# Changes to a minibinder against a dioxygenase beta subunit

The target was the aromatic-ring-hydroxylating dioxygenase subunit beta from Acidimicrobiia.

Target sequence: MDAPAASVLDDRLYQRLVELAAPDGAERGPGRPDLRPAVEQALHHEARLLDERLYRAWLDRFTQDCVYWIPLDPTADPRTRVSYLLDDRRRMEDRIGLLETGWAHAQEPPSRTCRIVSNVEAWPLGDGDTLARCSTVVWEYRKDRLTPFASRNDYVLASLGENWSVRFKIVRLVDSRSDVRKFSFVL

Starting binder sequence: SEEDEDEIISEEDMDAALNFVFLYFQEKFYKIVYKKRDKLTRRELYKLMKEWGATDEHIEVMKRLLQ

In silico complex, binder last:
């Protein structure tokens, strides 16, 4: 039986993911100031949904063709290398289903989180989507310990405003490649 | 080392192991680990993971996660 993550990406989605995840030789310049307020509104709303553990509402913001990726090594090919998480929509639905049914024993006691989103930049993409980048720190309180998880996140937002939606979410933990982090919450 | 692998996985480490199994394996395997959570050793977990098709890399990452 194959590991489930390998079937999430076909070559086209992989090429798209590589383009978004590899900000190599071409510096994009500063983000568009006119896009920032709408992008910040979406990202702040996402942060609240996650901090309030409103996982179904959070999932409803993802498109049917979405990918959610948390690399262990952001330079590695996720089709062949291990990630913390690599989900298409179906796998996200399975994950949220486990959380809702109480089978997620690792969530007891549940983590309490405070999510800070900053350094937001946005660029239009040629297909009508918006690229958003930000810095995130998630402070997790669990079992009397307060632990930070710092990351650089990339999003492809398929729509903005009241009905904002996510096509891609990439969470690049600052300490990826070094330690393997333990977390019991949705990044 | 290998003798540490015969100790029962701690509650904190079991939480991490369950999250990892959930990420990479089908729900039925998560439920198997969950049912055994109070008595499963690292050696038994790695053996189950290999039986479920885990690669050497999956096993190595789990080992780092539980160290």
């Amino acid at each position: 039986m194959d590991a489930p993550a390998a079937s999430v990406l076909d070559d086209r989605l992989y090429q798209r993911l590589v383009e978004l995840a590899a900000p190599d030789g071409a510096e994009r310049g500063p983000g568009r100031p006119d896009l920032r307020p709408a992008v910040e509104q979406a990202l702040h709303h996402e942060a609240r949904l996650l901090d309030e553990r409103l996982y179904r509402a959070w999932l409803d913001r993802f498109t049917q063709d979405c990918v959610y990726w948390i690399p262990l090594d952001p330079t590695a090919d996720p089709r062949t290398r291990v990630s913390y998480l690599l989900d298409d929509r179906r796998r996200m639905e399975d994950r949220i289903g486990l959380l809702e049914t109480g089978w997620a024993h690792a969530q007891e006691p549940p983590s309490r989180t405070c999510r800070i989103v900053s350094n937001v930049e946005a660029w239009p993409l040629g297909d009508g989507d918006t690229l958003a980048r930000c810095s995130t720190v998630v402070w997790e309180y669990r079992k009397d310990r307060l632990t930070p998880f710092a990351s650089r996140n990339d999003y492809v937002l398929a729509s903005l405003g009241e009905n904002w939606s996510v096509r891609f979410k990439i969470v690049r933990l600052v300490d990826s490649r070094s330690d393997v982090r333990k977390f019991s919450f949705v990044l | 080392s290998e003798e540490d692998e015969d100790e029962i996985i701690s509650e904190e480490d079991m939480d991490a192991a369950l999250n990892f199994v959930f990420l990479y394996f089908q729900e039925k395997f998560y439920k198997i680990v969950y049912k055994k959570r109070d008595k499963l050793t690292r050696r038994e977990l790695y053996k189950l993971m290999k039986e479920w098709g885990a690669t050497d890399e999956h096993i190595e990452v789990m080992k780092r996660l539980l160290q």

All structures and binding effects were predicted computationally, and none was measured experimentally.

## Round 1: p.Glu12Asp

Predicted affinity was essentially unchanged by p.Glu12Asp, so the starting design remained the reference. In binder helix 1, Glu12 had no stable contact, whereas the shorter Asp12 formed a salt bridge with target Lys143, to no evident benefit.

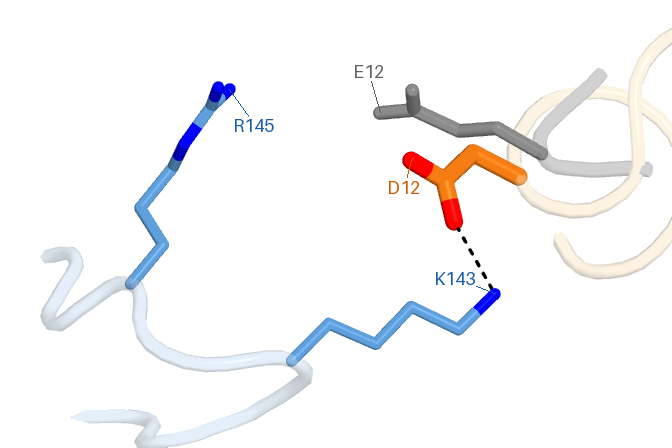
The p.Glu12Asp change, with the old side chain gray, the new one orange, and target Lys143 and Arg145 blue. Throughout, dashed lines are the polar contacts of just the one model drawn; the discussion ignores those that don't recur across predictions.

## Round 2: p.Asp15Glu + p.Leu23Asn + p.Glu27Leu

Together, these changes greatly increased predicted affinity and gave a new reference. In helix 1, the longer Glu15 kept the salt bridges to target Arg142 and Lys143 and also reached Ala106. Asn23, like the leucine, lay against target Leu85, but its backbone hydrogen bond moved from Arg91 to Arg95.

In helix 2, Leu27 extended the old contact with target Leu98 to Asp94 and Arg95. Removing a negative charge beside that aspartate plausibly helped, although no change was tested alone.

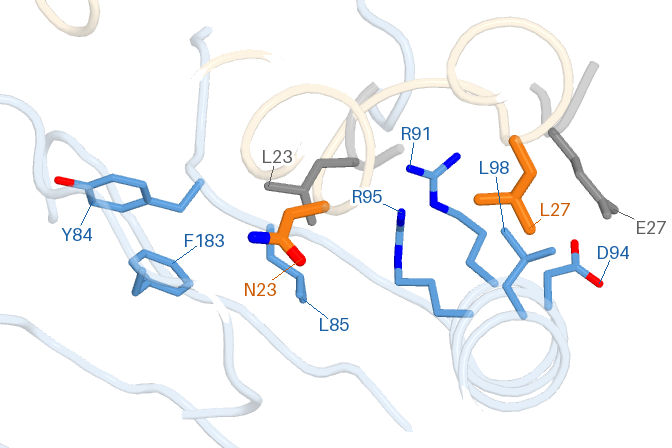
The p.Leu23Asn + p.Glu27Leu changes beside target Leu85, Arg91, Asp94, Arg95 and Leu98.

## Round 3: p.Gln26Gly

Predicted affinity decreased with p.Gln26Gly, which was dropped. Gln26, in the loop after helix 1, had rested on target Met1, while glycine only grazed Arg91. Binder Leu18 and Asn19 also lost their contacts with target Ala106, so the cost may have extended beyond the loop.

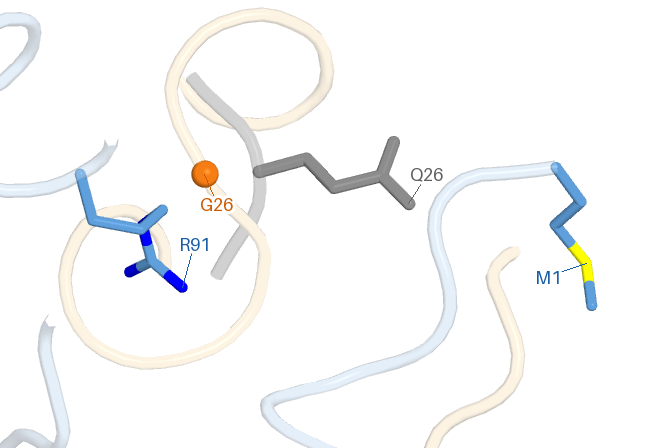
The p.Gln26Gly change near target Met1 and Arg91.

## Round 4: p.Tyr24Gln

The p.Tyr24Gln variant showed increased predicted affinity and became the reference. In helix 1, Tyr24 had lain across target Pro4 and Val82 through Leu85. Gln24 instead hydrogen-bonded to the backbone of target Ser83 and Tyr84. An amide can both donate and accept hydrogen bonds, which probably suited this accessible backbone better than a bulky ring.

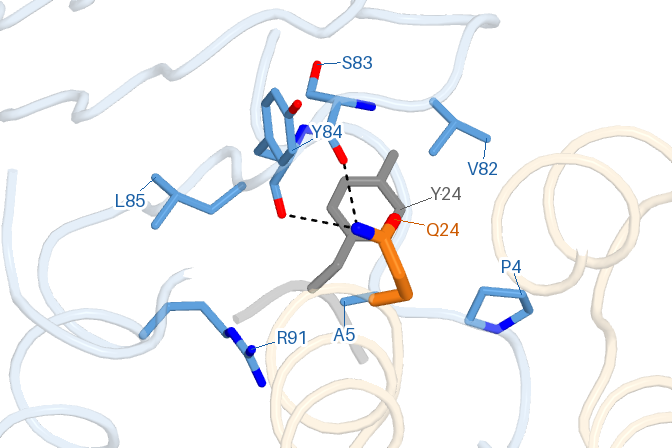
The p.Tyr24Gln change alongside target Val82, Ser83, Tyr84 and Leu85.

## Round 5: p.Gln24Trp + p.Arg64Lys

This pair decreased predicted affinity and was discarded. Trp24 gave up the glutamine's bonds to target Ser83 and Tyr84, bonding through its own backbone to Arg91. In helix 4, Lys64 touched target Val180 as arginine had, making position 24 the likelier, though unproven, cause.

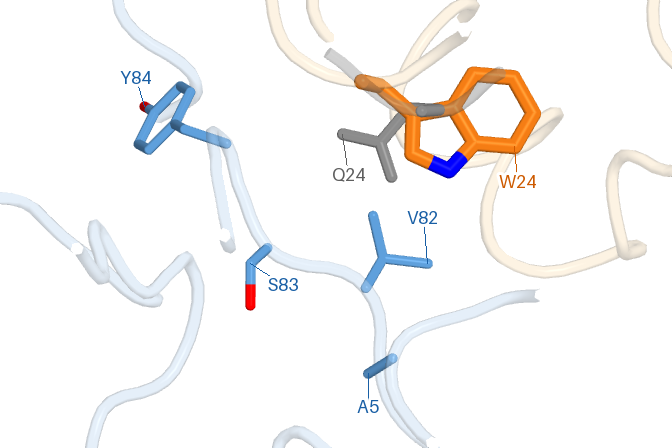
The p.Gln24Trp change beside target Ser83 and Tyr84.

## Round 6: p.Leu18Tyr + p.Phe22Ala + p.Asn23Tyr

A large decrease in predicted affinity followed these helix 1 changes, and the reference stood. Alanine could not reproduce Phe22's packing across target Arg91, Asp94, Arg95 and Leu98. Tyr23 lost the asparagine's hydrogen bonds to target Tyr84 and Arg95, and Tyr18 lost the leucine's contact with target His105. Any of these losses could have contributed.

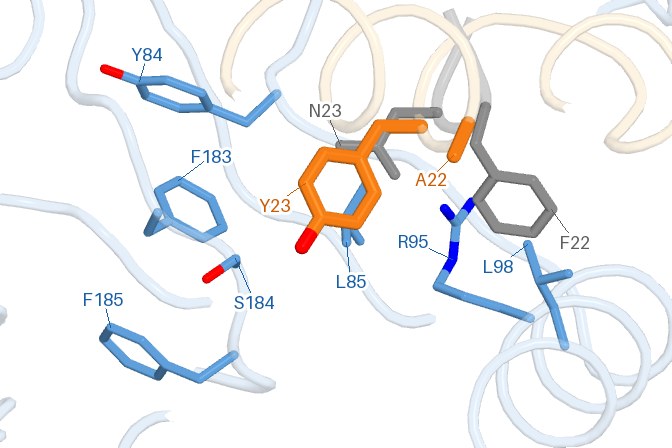
The p.Phe22Ala + p.Asn23Tyr changes with target Tyr84, Leu85, Arg95 and Leu98.

## Round 7: p.Phe25Tyr + p.Leu27Met + p.Arg64Glu

Predicted affinity held steady, and none of these changes was kept. At the end of helix 1, Tyr25 replaced a backbone bond to target Arg91 with hydrogen bonds to Arg90 and Asp94. Met27 stayed against target Leu98, while Glu64 placed a negative charge near target Asp179. The new bonds and the repulsion may have cancelled out.

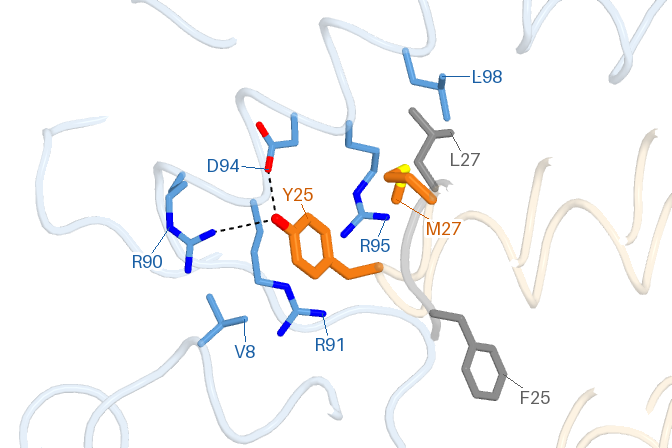
The p.Phe25Tyr + p.Leu27Met changes near target Arg90, Asp94 and Leu98, with the old binder superimposed on the new pose.

## Round 8: p.Asp13Gln + p.Trp52Phe

With this pair, predicted affinity decreased, so the reference was retained. Neutral Gln13 lost the aspartate's salt bridge to target Lys182. In helix 3, Phe52 met target Asp2, where tryptophan had lacked a stable partner. The missing charge pair was a plausible cause, but was not isolated.

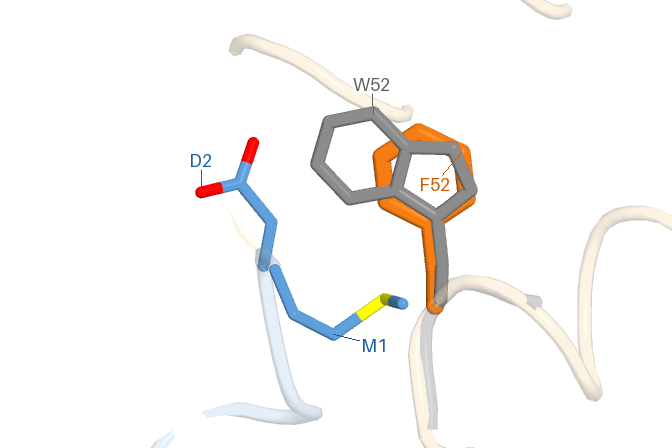
The p.Trp52Phe change near target Met1 and Asp2.

## Round 9: p.Ala16Glu + p.Gly53Ile

These changes sharply decreased predicted affinity and were rejected. Glu16 lay against target Lys182 as alanine had, and loop residue Ile53 brushed target Met1 and Pro4, where glycine had made no lasting contact. Binder Glu12 and Asp13 lost their salt bridges, suggesting that added bulk at either site shifted helix 1.

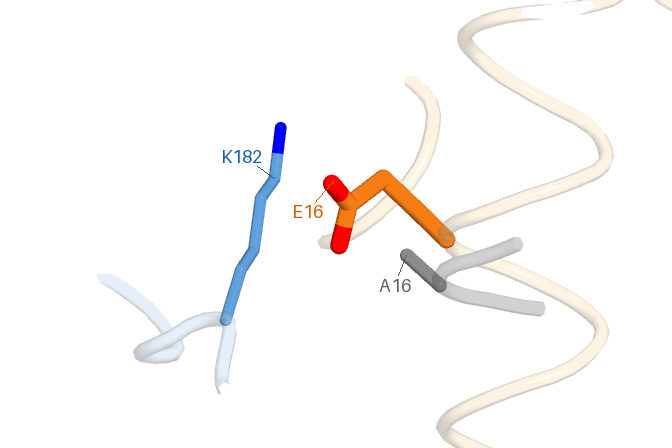
The p.Ala16Glu change beside target Lys182.

## Round 10: p.Phe25Trp + p.Gln26Gly

Predicted affinity increased with this pair, which was carried into the reference. Hydrogen bonds from Phe25 to target Arg91 and from Gln26 to target Met1 gave way to glancing contacts, while binder Asn23 gained a backbone bond to target Arg91.

The contacts did not clearly explain the gain. Since p.Gln26Gly alone had been unfavorable in round 3, its effect apparently depended on its neighbors.

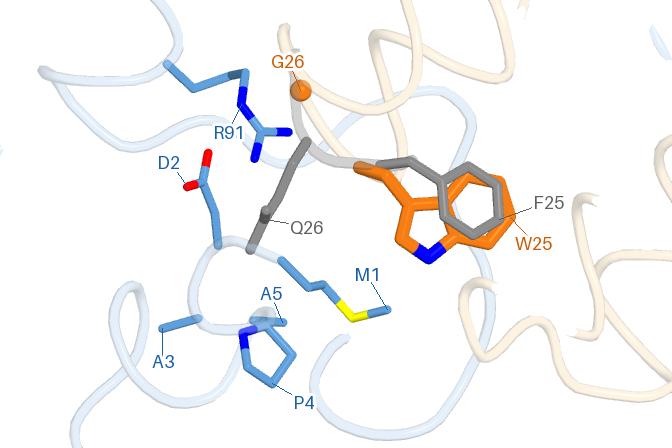
The p.Phe25Trp + p.Gln26Gly changes near target Met1, Asp2 and Arg91.

## Round 11: p.Arg37Lys

The loop change p.Arg37Lys left predicted affinity about level and was not adopted. Lysine preserved the positive charge and settled against target His105, which arginine had only skimmed. The closer contact seemed to count for little.

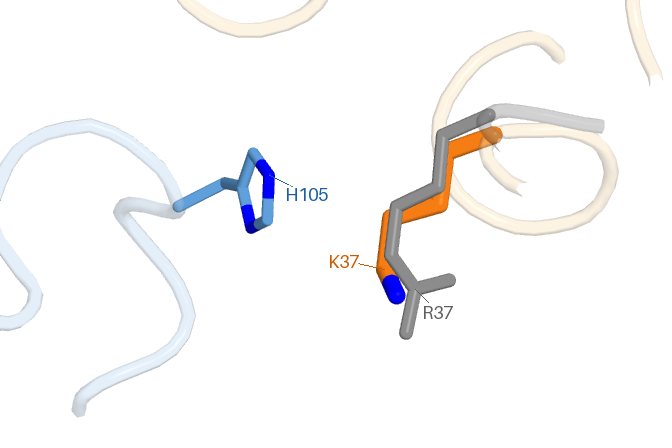
The p.Arg37Lys change beside target His105.

## Round 12: p.Asp13Leu

No appreciable shift in predicted affinity came from p.Asp13Leu, and the reference stayed. Leucine reduced the salt bridge with target Lys182 to a faint contact, while binder Leu65 gained a backbone hydrogen bond to that lysine. The bridge thus looked dispensable here, a caution against blaming round 8 on its loss alone.

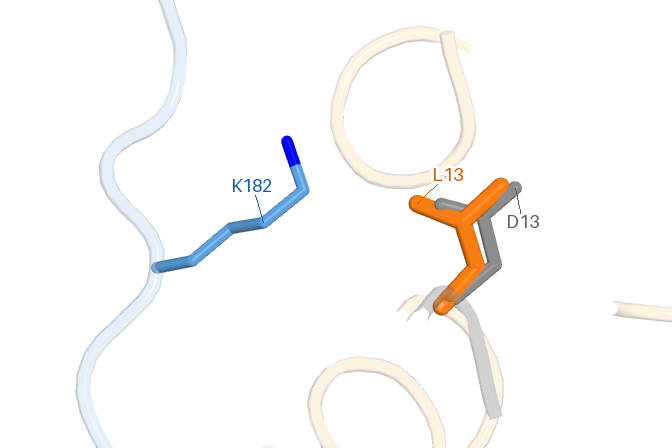
The p.Asp13Leu change near target Lys182.

## Round 13: p.Arg64Met

Predicted affinity was similar with p.Arg64Met, so arginine remained. Both side chains leaned on target Val180, suggesting that this contact relied on their nonpolar portions and needed no positive charge.

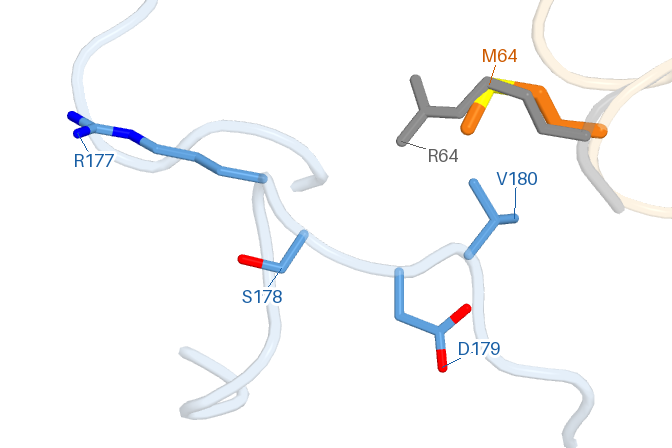
The p.Arg64Met change alongside target Arg177 through Val180.

## Round 14: p.Glu57Phe

In helix 4, p.Glu57Phe decreased predicted affinity and was set aside. Glu57 had formed a salt bridge with target Arg81 and a hydrogen bond to the backbone of Val82. Phenylalanine retained only packing against the arginine, which apparently could not replace the carboxylate's polar interactions.

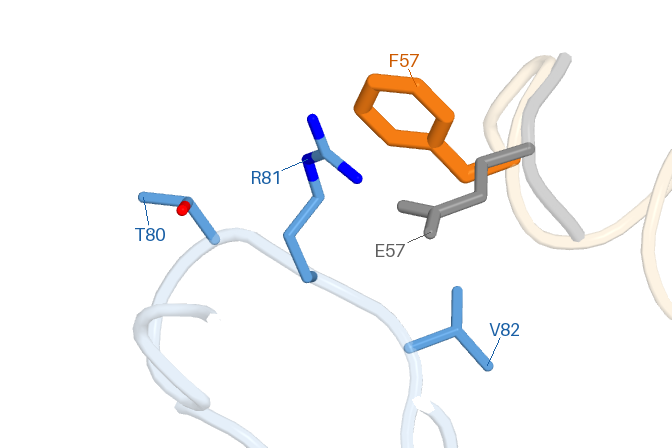
The p.Glu57Phe change beside target Arg81 and Val82.

## Round 15: p.Trp25Phe + p.Leu27Ile + p.Lys28Asp

This combination made little difference to predicted affinity and was not kept. Ile27 covered target Asp94 and Leu98 as leucine had, either ring at binder position 25 made only marginal contact, and Asp28 lost a slight touch on target Met1. Tryptophan therefore seemed inessential to the gain in round 10.

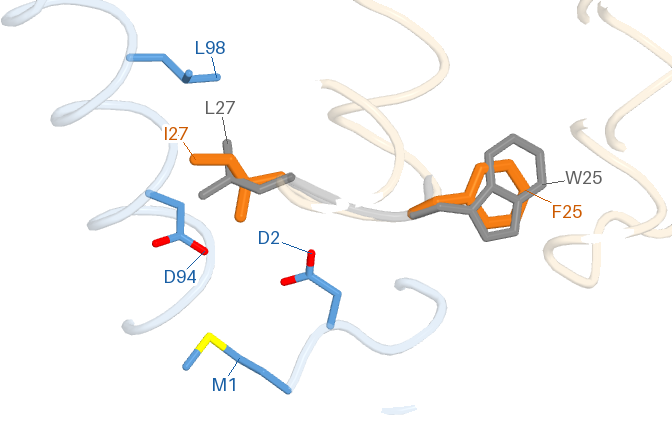
The p.Trp25Phe + p.Leu27Ile changes with target Asp2, Asp94 and Leu98.

## Round 16: p.Glu12Trp + p.Glu15Tyr + p.Leu65Glu

Predicted affinity decreased steeply, and these changes were dropped. The aromatic residues removed salt bridges from Glu12 to target Arg145 and from Glu15 to target Arg142 and Lys143. In helix 4, Glu65 kept the leucine's contact with target Val180 but lost Lys182. Leaving the basic patch unpaired probably mattered, though the effects could not be separated.

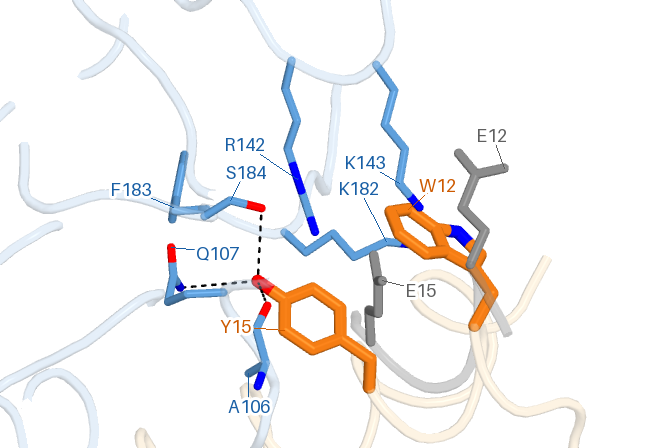
The p.Glu12Trp + p.Glu15Tyr changes near target Ala106, Arg142, Lys143 and Lys182.

## Round 17: p.Trp52Tyr

With p.Trp52Tyr, predicted affinity stayed much the same, and the reference held. Either ring rested on target Met1. Binder Glu12 lost its salt bridge to target Arg145, suggesting that this pairing contributed little.

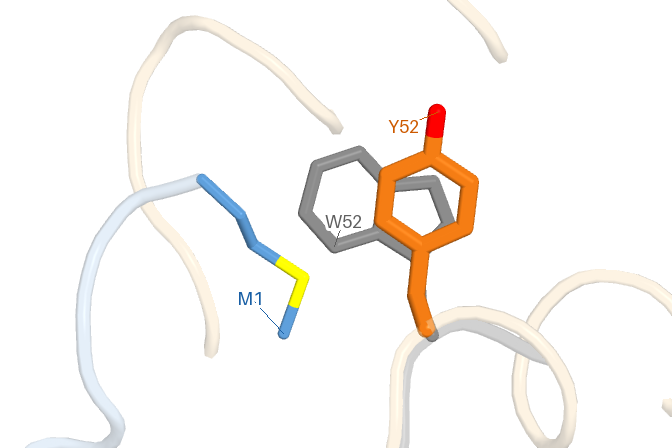
The p.Trp52Tyr change beside target Met1.

## Round 18: p.Leu27Lys + p.Lys28Met + p.Glu57Trp

These changes brought a decrease in predicted affinity and were not retained. Lys27 traded packing on target Leu98 for a salt bridge with Asp94, and both it and Met28 made backbone bonds to target Asp2. Trp57 lost the glutamate's polar bonds to target Arg81 and Val82, a likely cost given round 14.

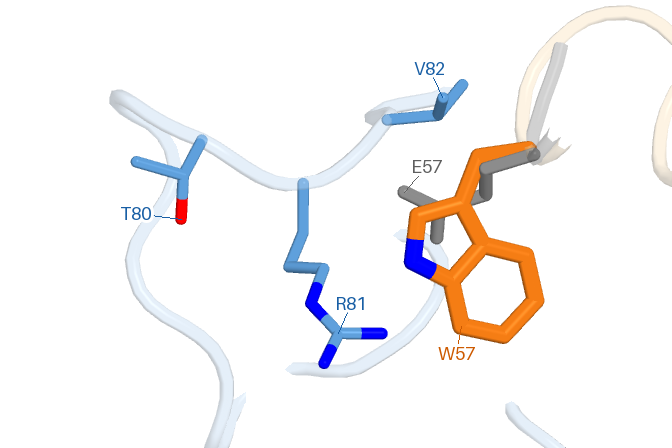
The p.Glu57Trp change near target Arg81 and Val82.

## What this target wants from a binder

The best design came from round 10, with predicted affinity greatly increased over the start. It carried p.Asp15Glu + p.Leu23Asn + p.Tyr24Gln + p.Phe25Trp + p.Gln26Gly + p.Glu27Leu.

Final binder sequence: SEEDEDEIISEEDMEAALNFVFNQWGLKFYKIVYKKRDKLTRRELYKLMKEWGATDEHIEVMKRLLQ

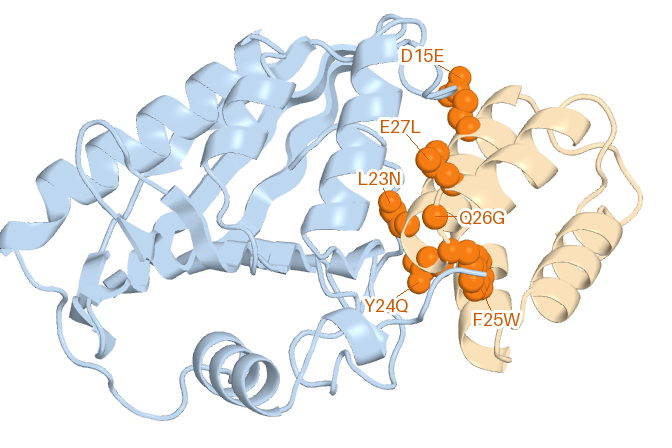
The final complex, with the target pale blue, the binder pale orange and side chains differing from the start as orange spheres.

Single changes gave the clearest evidence: the predictions favored glutamine at binder position 24, bonding to the backbone of target Ser83 and Tyr84, and glutamate at 57, pairing with target Arg81.

Combined changes pointed, less certainly, to an acid at binder position 15 facing target Arg142 and Lys143, a small residue at 16, and asparagine at 23. They also supported phenylalanine at 22 and a nonpolar residue at 27 against the target helix bearing Leu98.

Binder positions 12, 13, 37, 52 and 64 each tolerated a substitution. The predictions disfavored aromatic rings at 24 and 57, along with combinations that stripped the acids from 12 and 15, enlarged 16 and 53, or replaced Phe22 and Asn23.